# A minibinder against a CBS domain-containing protein

The target was a CBS domain-containing protein from unclassified Candidatus Omnitrophota.

Target sequence: MKLKDILKVKGSKVWTVKTNQPVREALKILVDQKIGALLVLDEKERIVGIVSERDIVRGCHQNLKTLDAMPVSQLMTKEIVIGSPEDETSYIMGVITHKRVRHIPVVSEGRLQGIVSIGDVVKSVIEDSQYEIHYLKEYISGSGQSQ

Starting design: EDEDEDEDEERLFRSRPRRERDEDEEEREIDEMFDAFFEYAVRLVQRFNLSREERQYLAGLFEQLYEEDFENAEELEAEFRRLMREFRRFRRRQ

Co-folded model of the target and the binder:
């Protein structure tokens, strides 16, 4: 199964905000569109981050600034891993394990095709009984290897 | 078979250290637990040759688990144990 197959079911519409937009505007989009994350663009339309409901909840709890005063750039996740529509979900699960990312923008030929969440990928892999488990040995076997 | 699942689940938790952790250490522990829980799910699918219906049910539980937010490793562990009890009940009804 490939990322494009997930996007066929989930949908390919991607919502974006700018780095300097208030967090309130990002929250409004997340709620109105019933989505978990937005891409953050800079003034040159480059992808510079992802802002999620989780980021906003954690940020507002830790910082007592108002939603109108806080820019998206203050709360966004800056470490971004870009996927391709042709990437296998099993490969992406390996990337998620190493990079600790929760959302992956899908890009092809310089065009944004959609966003997939870690939940989308995990569900796909567990439903597919052919996933290779060679990297699982540390926890299941009890071999004592770290991590 | 159910006893084997319980034994495998308990191994996930036996060696986990319990000390005061700063925020970065807690986040790392949560991430490591997620990795271990995912690997456990894949092992379950293969070890018990789960049916398509059983795989779909388990996948839905893990989708739910991954979309939730946890403040600490103890919350994640508690939710994982709850979901695995639900999965075991589902399997018995098969």
């Amino acid at each position: 199964m490939k990322l494009k197959d997930i996007l066929k079911v989930k949908g390919s519409k991607v919502w974006t905000v700018k780095t300097n937009q208030p967090v309130r505007e990002a929250l409004k989009i997340l709620v109105d569109q019933k989505i978990g994350a937005l891409l953050v663009l800079d003034e040159k339309e480059r992808i510079v981050g992802i802002v999620s409901e989780r980021d906003i909840v954690r940020g507002c709890h830790q910082n007592l600034k108002t939603l109108d005063a806080m820019p998206v750039s203050q709360l966004m996740t800056k470490e971004i891993v870009i996927g391709s529509p042709e990437d296998e979900t099993s490969y992406i699960m390996g990337v998620i394990t190493h990079k600790r990312v929760r959302h992956i923008p899908v890009v092809s030929e310089g065009r944004l095709q959609g966003i997939v969440s870690i939940g989308d990928v995990v569900k796909s892999v567990i439903e597919d009984s052919q996933y290779e488990i060679h990297y699982l040995k540390e926890y299941i076997s009890g071999s004592g290897q770290s991590q | 078979e159910d006893e084997d699942e319980d034994e495998d689940e308990e191994r996930l938790f036996r060696s986990r250290p319990r000390r005061e952790r700063d925020e970065d250490e807690e986040e790392r522990e949560i991430d490591e637990m997620f990795d271990a829980f995912f690997e456990y799910a894949v092992r379950l699918v293969q070890r018990f040759n789960l049916s398509r219906e059983e795989r779909q049910y388990l996948a839905g539980l893990f989708e739910q688990l991954y979309e939730e937010d946890f403040e600490n490793a103890e919350e994640l562990e508690a939710e994982f144990r709850r979901l695995m009890r639900e999965f075991r009940r589902f399997r018995r009804r098969q």

All structures and binding outcomes described here were estimated by computation, and none was measured.

## The hydrophobic patch and its rim

The first mutant combined L12→Y and F38→Y, and predicted binding was greatly reduced. In the starting design, binder L12 had only grazed target Y139, whereas F38, on the binder's third helix, lay against a largely hydrophobic patch of target M93, V122, V125, I126 and Y131. The mutant could not be placed reliably on the target, and the effects of the two replacements could not be separated.

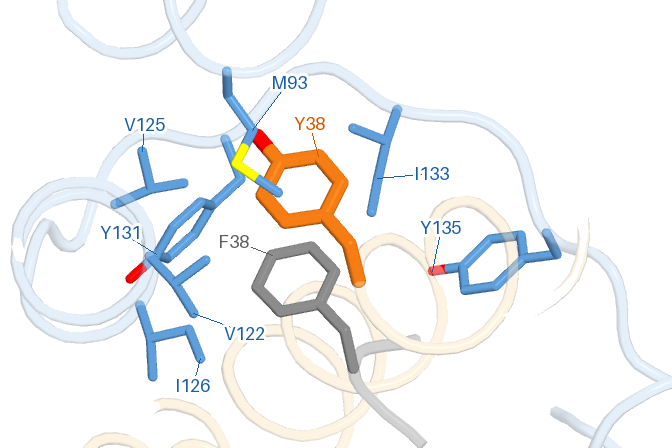
F38→Y beside target M93, V122, V125, I126 and Y131, with the old side chain gray, the new one orange and target residues blue. Dashes in these pictures mark polar contacts in a single prediction; the text counts only contacts that most of the models share.

F38→Y alone also came out behind the running best, still the starting design, though by a smaller predicted margin. The tyrosine kept target M93 and V125 but lost V122, I126 and Y131, and the binder shifted. A hydroxyl is costly to bury without a hydrogen-bond partner, which may explain the poor fit. The comparison suggested that L12→Y had added to the earlier loss.

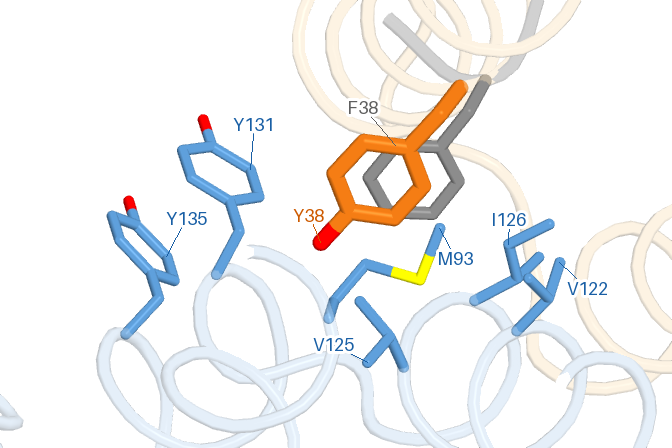
F38→Y with target M93, V122, V125, I126 and Y131.

F62→W, on the binder's fourth helix, was predicted to be severely damaging. The phenylalanine had rested on target I126; the tryptophan met V122 instead. In the shifted complex binder Y66 and E67 found new contacts, but A41 and L58 also lost target I126. The larger ring probably disturbed the cluster around that isoleucine.

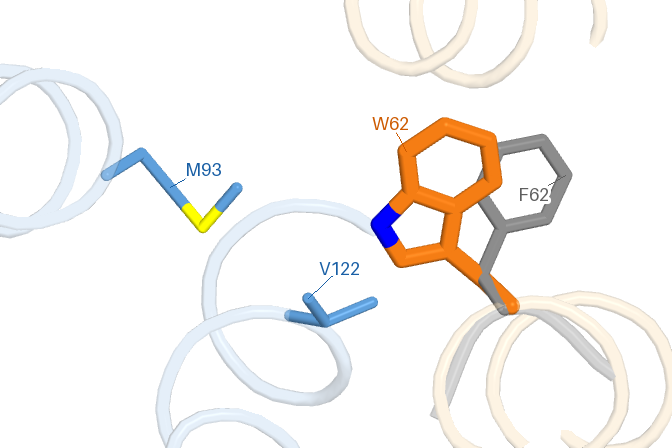
F62→W with target M93 and V122, the old binder overlaid on the new pose.

With F38→K, predicted affinity fell steeply. No dependable arrangement of the complex emerged. Lysine exchanged a flat, nonpolar ring for a flexible, charged chain, a likely mismatch for the methionine, valines and isoleucine of the target patch.

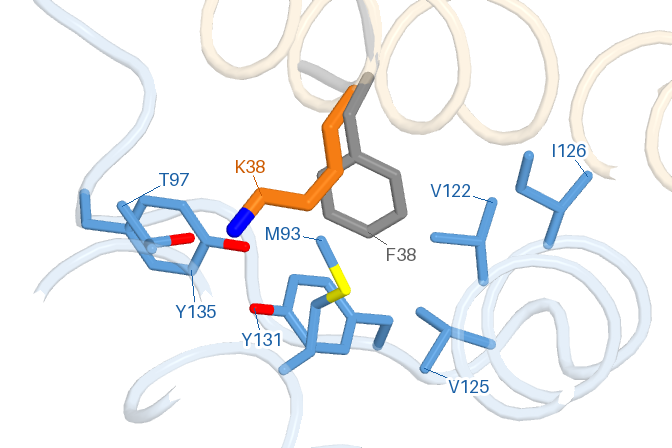
F38→K, overlaid on the earlier pose, with target M93, V122, V125, I126 and Y131.

The pair V45→A and Q56→N came out far behind in the prediction. Binder V45 had leaned on target S129, and Q56 on target E127. The alanine made no lasting contact, and the asparagine only brushed target K123 and E127. The binder moved, gaining bonds to target R102 but losing the salt bridge from its D31 to target R100 and the hydrogen bond from its R55 to the target E127 backbone. Either shortened side chain could have loosened this rim.

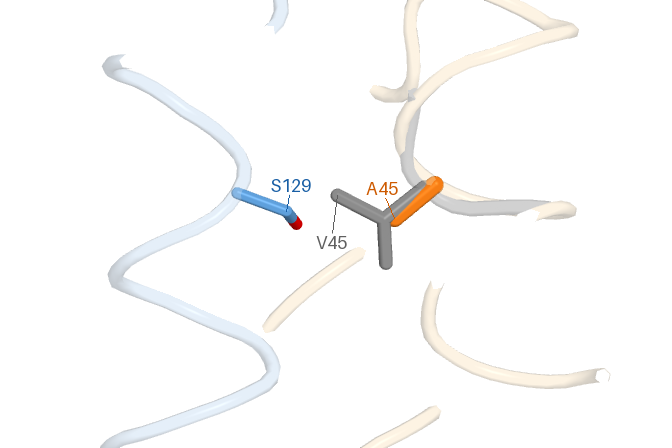
V45→A with target S129, the old binder overlaid on the new pose.

## The polar flank and the helix contacts

Predicted binding was reduced by D35→G, on the binder's third helix. The aspartate had scarcely reached target T97, and the glycine scarcely reached I140, so direct contacts explained little. The binder nevertheless shifted, parting its V45 from target S129 and its E67 from target G119. Added flexibility in the helix was one possible cause.

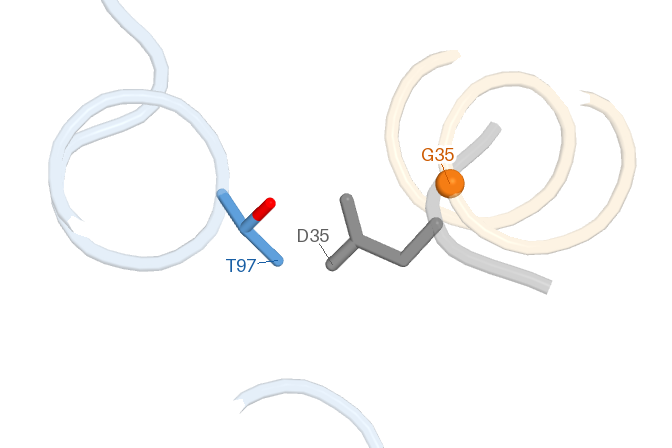
D35→G with target T97.

E63→D caused a large fall in predicted affinity. The glutamate, on the binder's fourth helix, had lain against target G119 and K123 and formed a salt bridge with the lysine, although it sat near the like charge of target D120. Aspartate, shorter by a methylene, kept only a faint contact with G119. The binder shifted, and its E67 lost hydrogen bonds to target S117 and the G119 backbone. Since the charge was unchanged, reach appeared to matter.

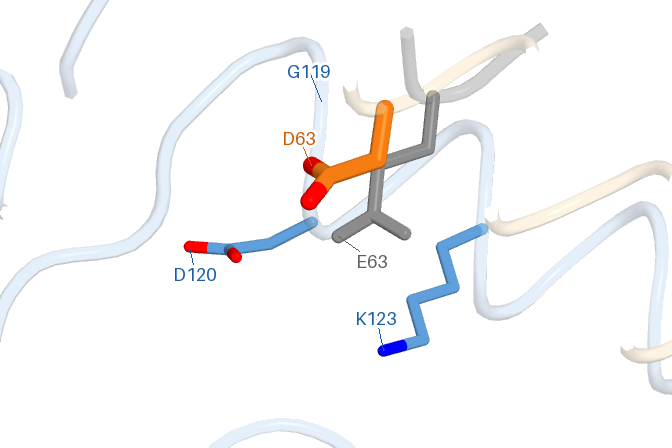
E63→D with target G119, D120 and K123.

Together, D35→E and E67→D were predicted to be damaging. In a shifted complex, binder E35 gained a contact with target Y139. D67, however, only skimmed target G119, without the hydrogen bonds that E67 had made to S117 and the G119 backbone. Losing these was a plausible cause, but neither replacement was tested alone.

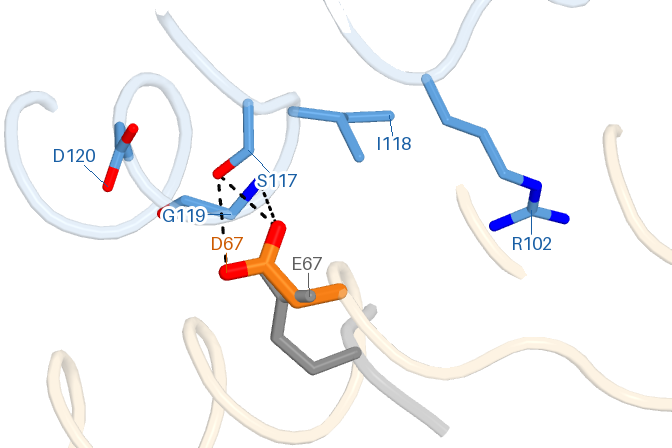
E67→D with target R102, S117, I118, G119 and D120.

The D35→T mutant came out behind in the prediction. Threonine made no persistent contact with the target, and binder E67 lost its hydrogen bond to the target G119 backbone. The local contacts again gave no clear reason, although every replacement of D35 had accompanied a loss.

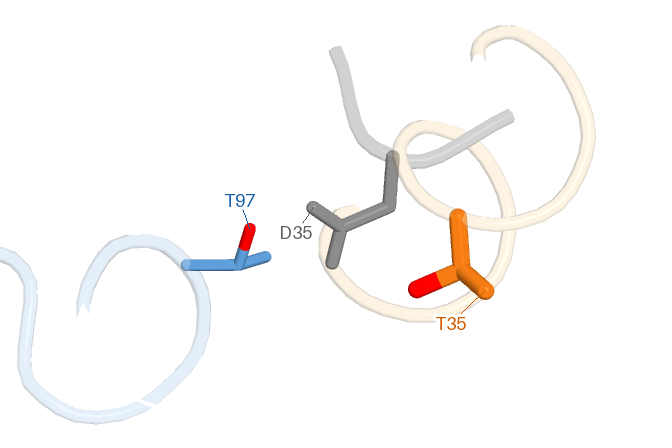
D35→T with target T97.

Combining A59→V and E67→I greatly reduced predicted binding. The modelled complex was too uncertain for its contacts to be read. Binder A59 had fitted against target K123, I126 and E127, where a branched valine might crowd the interface, and isoleucine could not supply the side-chain hydrogen bonds of E67. Either could have been responsible.

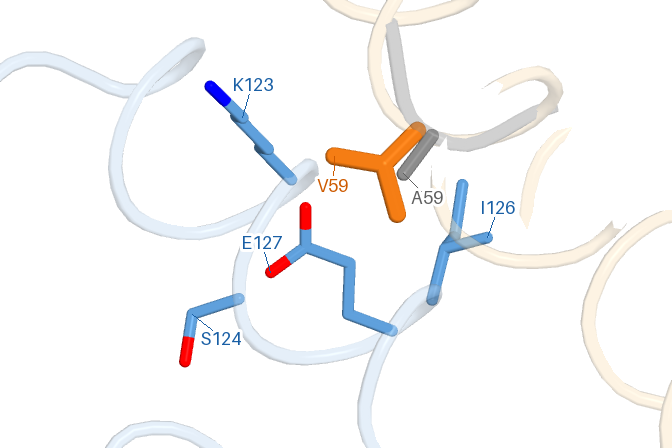
A59→V, overlaid on the earlier pose, with target K123, S124, I126 and E127.

A59→E was predicted to be severely damaging on its own. It too left the binder without a credible placement. A long, acidic side chain probably found little room where the alanine methyl had met the target helix, and it may also have been repelled by target E127.

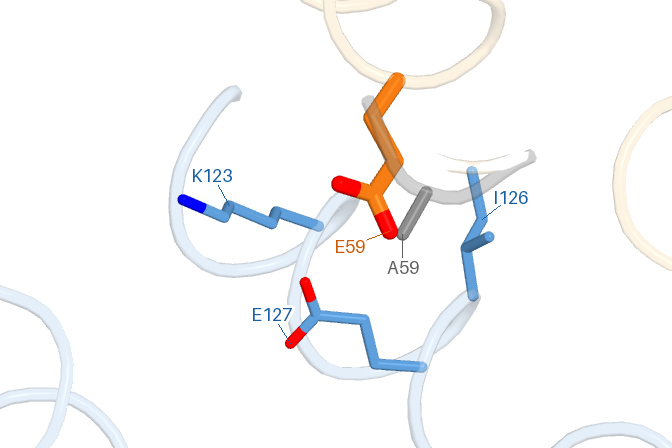
A59→E with target K123, I126 and E127.

With R19→E and E63→Q, predicted binding was improved, and this mutant became the running best. Binder position 19, in a loop, had no stable target contact before or after. Q63 kept the glutamate's contacts with target G119 and K123, gave up the salt bridge, and formed a hydrogen bond to target D120. A neutral amide of the same length thus appeared to turn a repulsion into an attraction, though a contribution from R19→E could not be excluded.

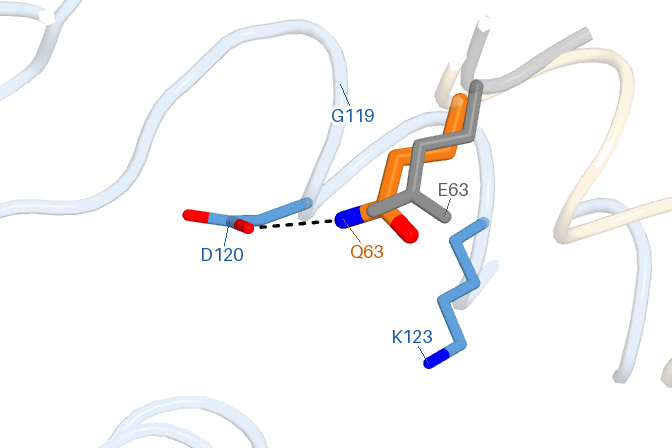
E63→Q with target G119, D120 and K123.

## The core around target V122 and I126

F38→Y, made in the new running best, lowered predicted affinity. The tyrosine held target M93, V122 and V125 but lost I126, Y131 and L136, and binder V42 also parted from target Y131. The hydroxyl seemed to suit this patch poorly in both backgrounds.

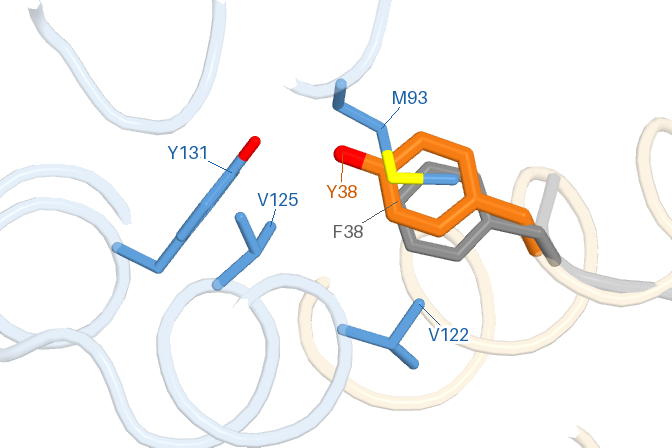
F38→Y with target M93, V122, V125 and Y131, the old binder overlaid on the new pose.

The mutant carrying V45→I and Y66→E fell far behind in the prediction. It had no well-defined position on the target. Binder V45 had touched target I126 and S129 only lightly, whereas Y66 had covered target I118 and V122 and made a backbone hydrogen bond to R102. Placing a charge on that nonpolar surface was the likelier cause, but the pairing left this unproven.

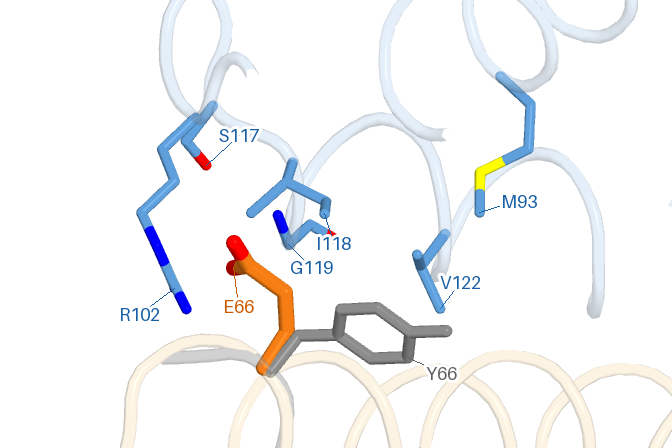
Y66→E, overlaid on the earlier pose, with target M93, R102, S117, I118, G119 and V122.

A59→G was predicted to be advantageous and joined R19→E and E63→Q in the running best. Where alanine had pressed on target K123, I126 and E127, glycine only grazed K123 and I126, while binder F62 gained a contact with target V122. Removing the methyl may have let the helices settle together, consistent with the losses in mutants carrying valine or glutamate here.

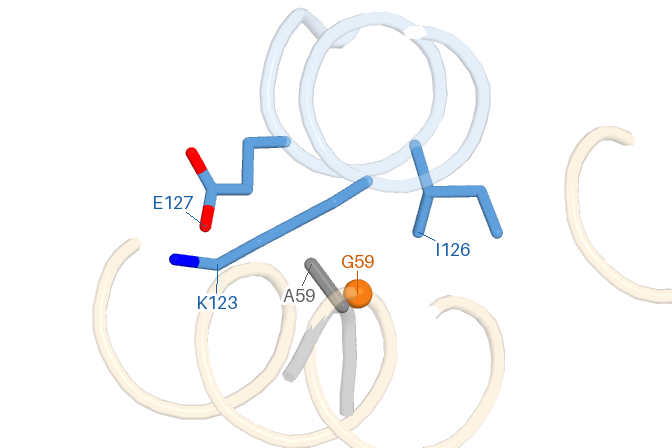
A59→G with target K123, I126 and E127.

Predicted affinity dropped sharply with F38→W and R47→S. The tryptophan still met target M93, V122, V125 and I126 but lost Y131, and the binder shifted, separating its A41 from target I126. Binder R47 had only brushed target S141, S143 and Q145, and serine made no regular contact. An oversized ring was a reasonable explanation, although it was not isolated from R47→S.

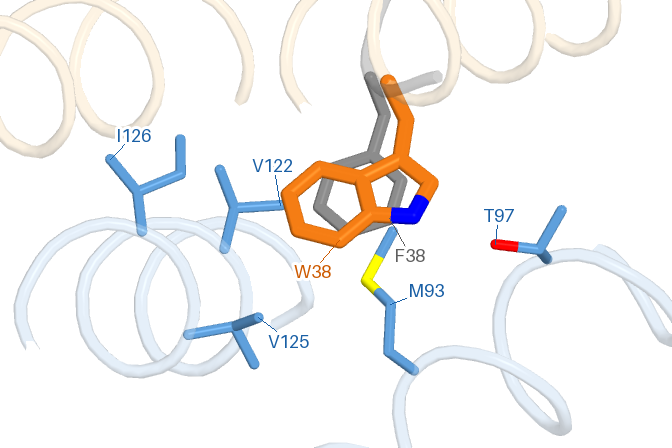
F38→W with target M93, T97, V122, V125 and I126, the old binder overlaid on the new pose.

## The arginine edge

E27→D, on the binder's third helix, left predicted binding essentially unchanged and was not carried forward. Both acids formed a salt bridge with target R58. The long, flexible arginine could presumably accommodate a shorter partner.

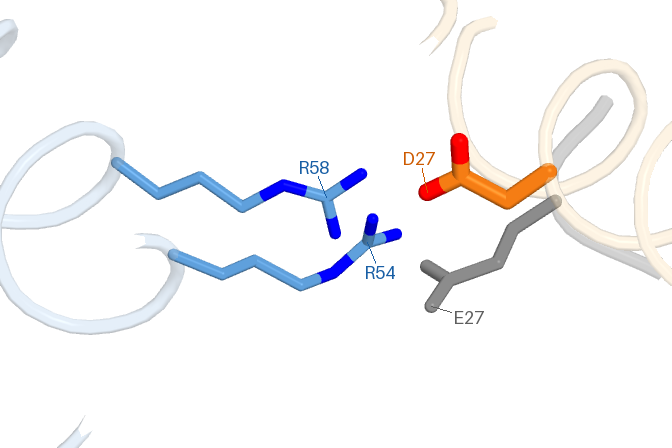
E27→D with target R54 and R58.

D69→E was predicted to be tolerated, with no clear gain, so the running best stood. The aspartate, in a loop after the binder's fourth helix, had formed salt bridges with target R54 and R58. Glutamate paired only with R54 but also lay against it, and binder D35 lost a salt bridge with target R100. These differences apparently mattered little overall.

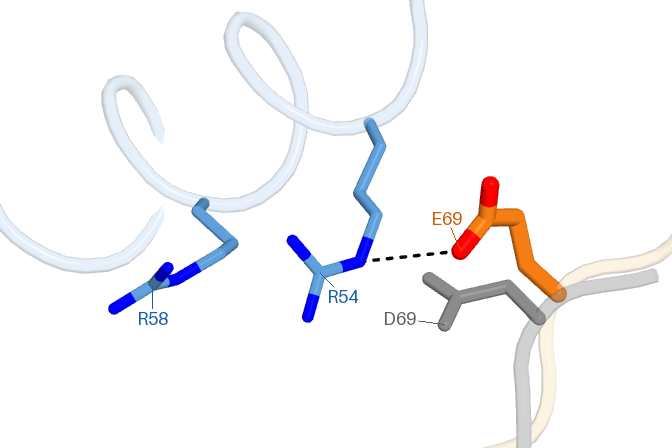
D69→E with target R54 and R58.

## The whole interface

The best design overall carried R19→E, A59→G and E63→Q. It came out ahead of the starting design in the prediction, with a confidently modelled interface.

Final sequence: EDEDEDEDEERLFRSRPREERDEDEEEREIDEMFDAFFEYAVRLVQRFNLSREERQYLGGLFQQLYEEDFENAEELEAEFRRLMREFRRFRRRQ

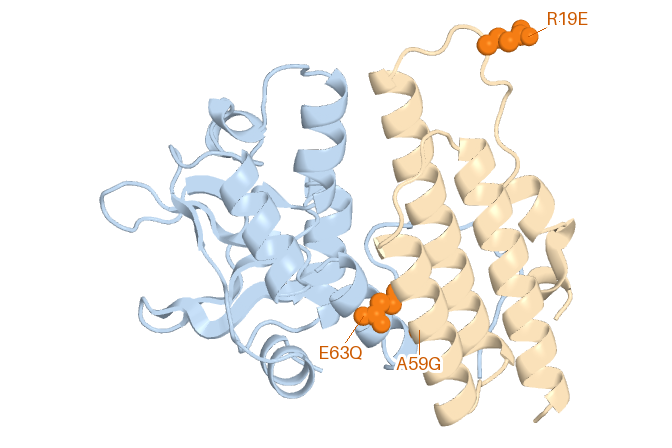
The final complex, with the target pale blue, the binder pale orange and side chains that differ from the start shown as orange spheres.

The predictions favored a closely fitted hydrophobic core. Binder F38 covered target M93, V122, V125, I126 and Y131; A41, L58 and F62 gathered around target I126; and Y66 covered target I118 and V122. Phenylalanine was the best residue tried at 38 and 62, and mutants with added bulk or polarity there fared worse. Position 59 did best with glycine, and larger side chains were disfavored.

Around the core, the predictions favored polar side chains with enough reach: glutamine at binder 63 for target D120 and, on less direct evidence, glutamate at 67 for target S117. Binder V45 and Q56 were best left unshortened, though they were shortened only together. Acids at binder 27, 31, 35 and 69 faced target R54, R58 and R100. Either acid served at 27 and 69, while 35 did best as aspartate. The main changes to avoid were those that crowded the core, put charge into it, or shortened the polar side chains beside it.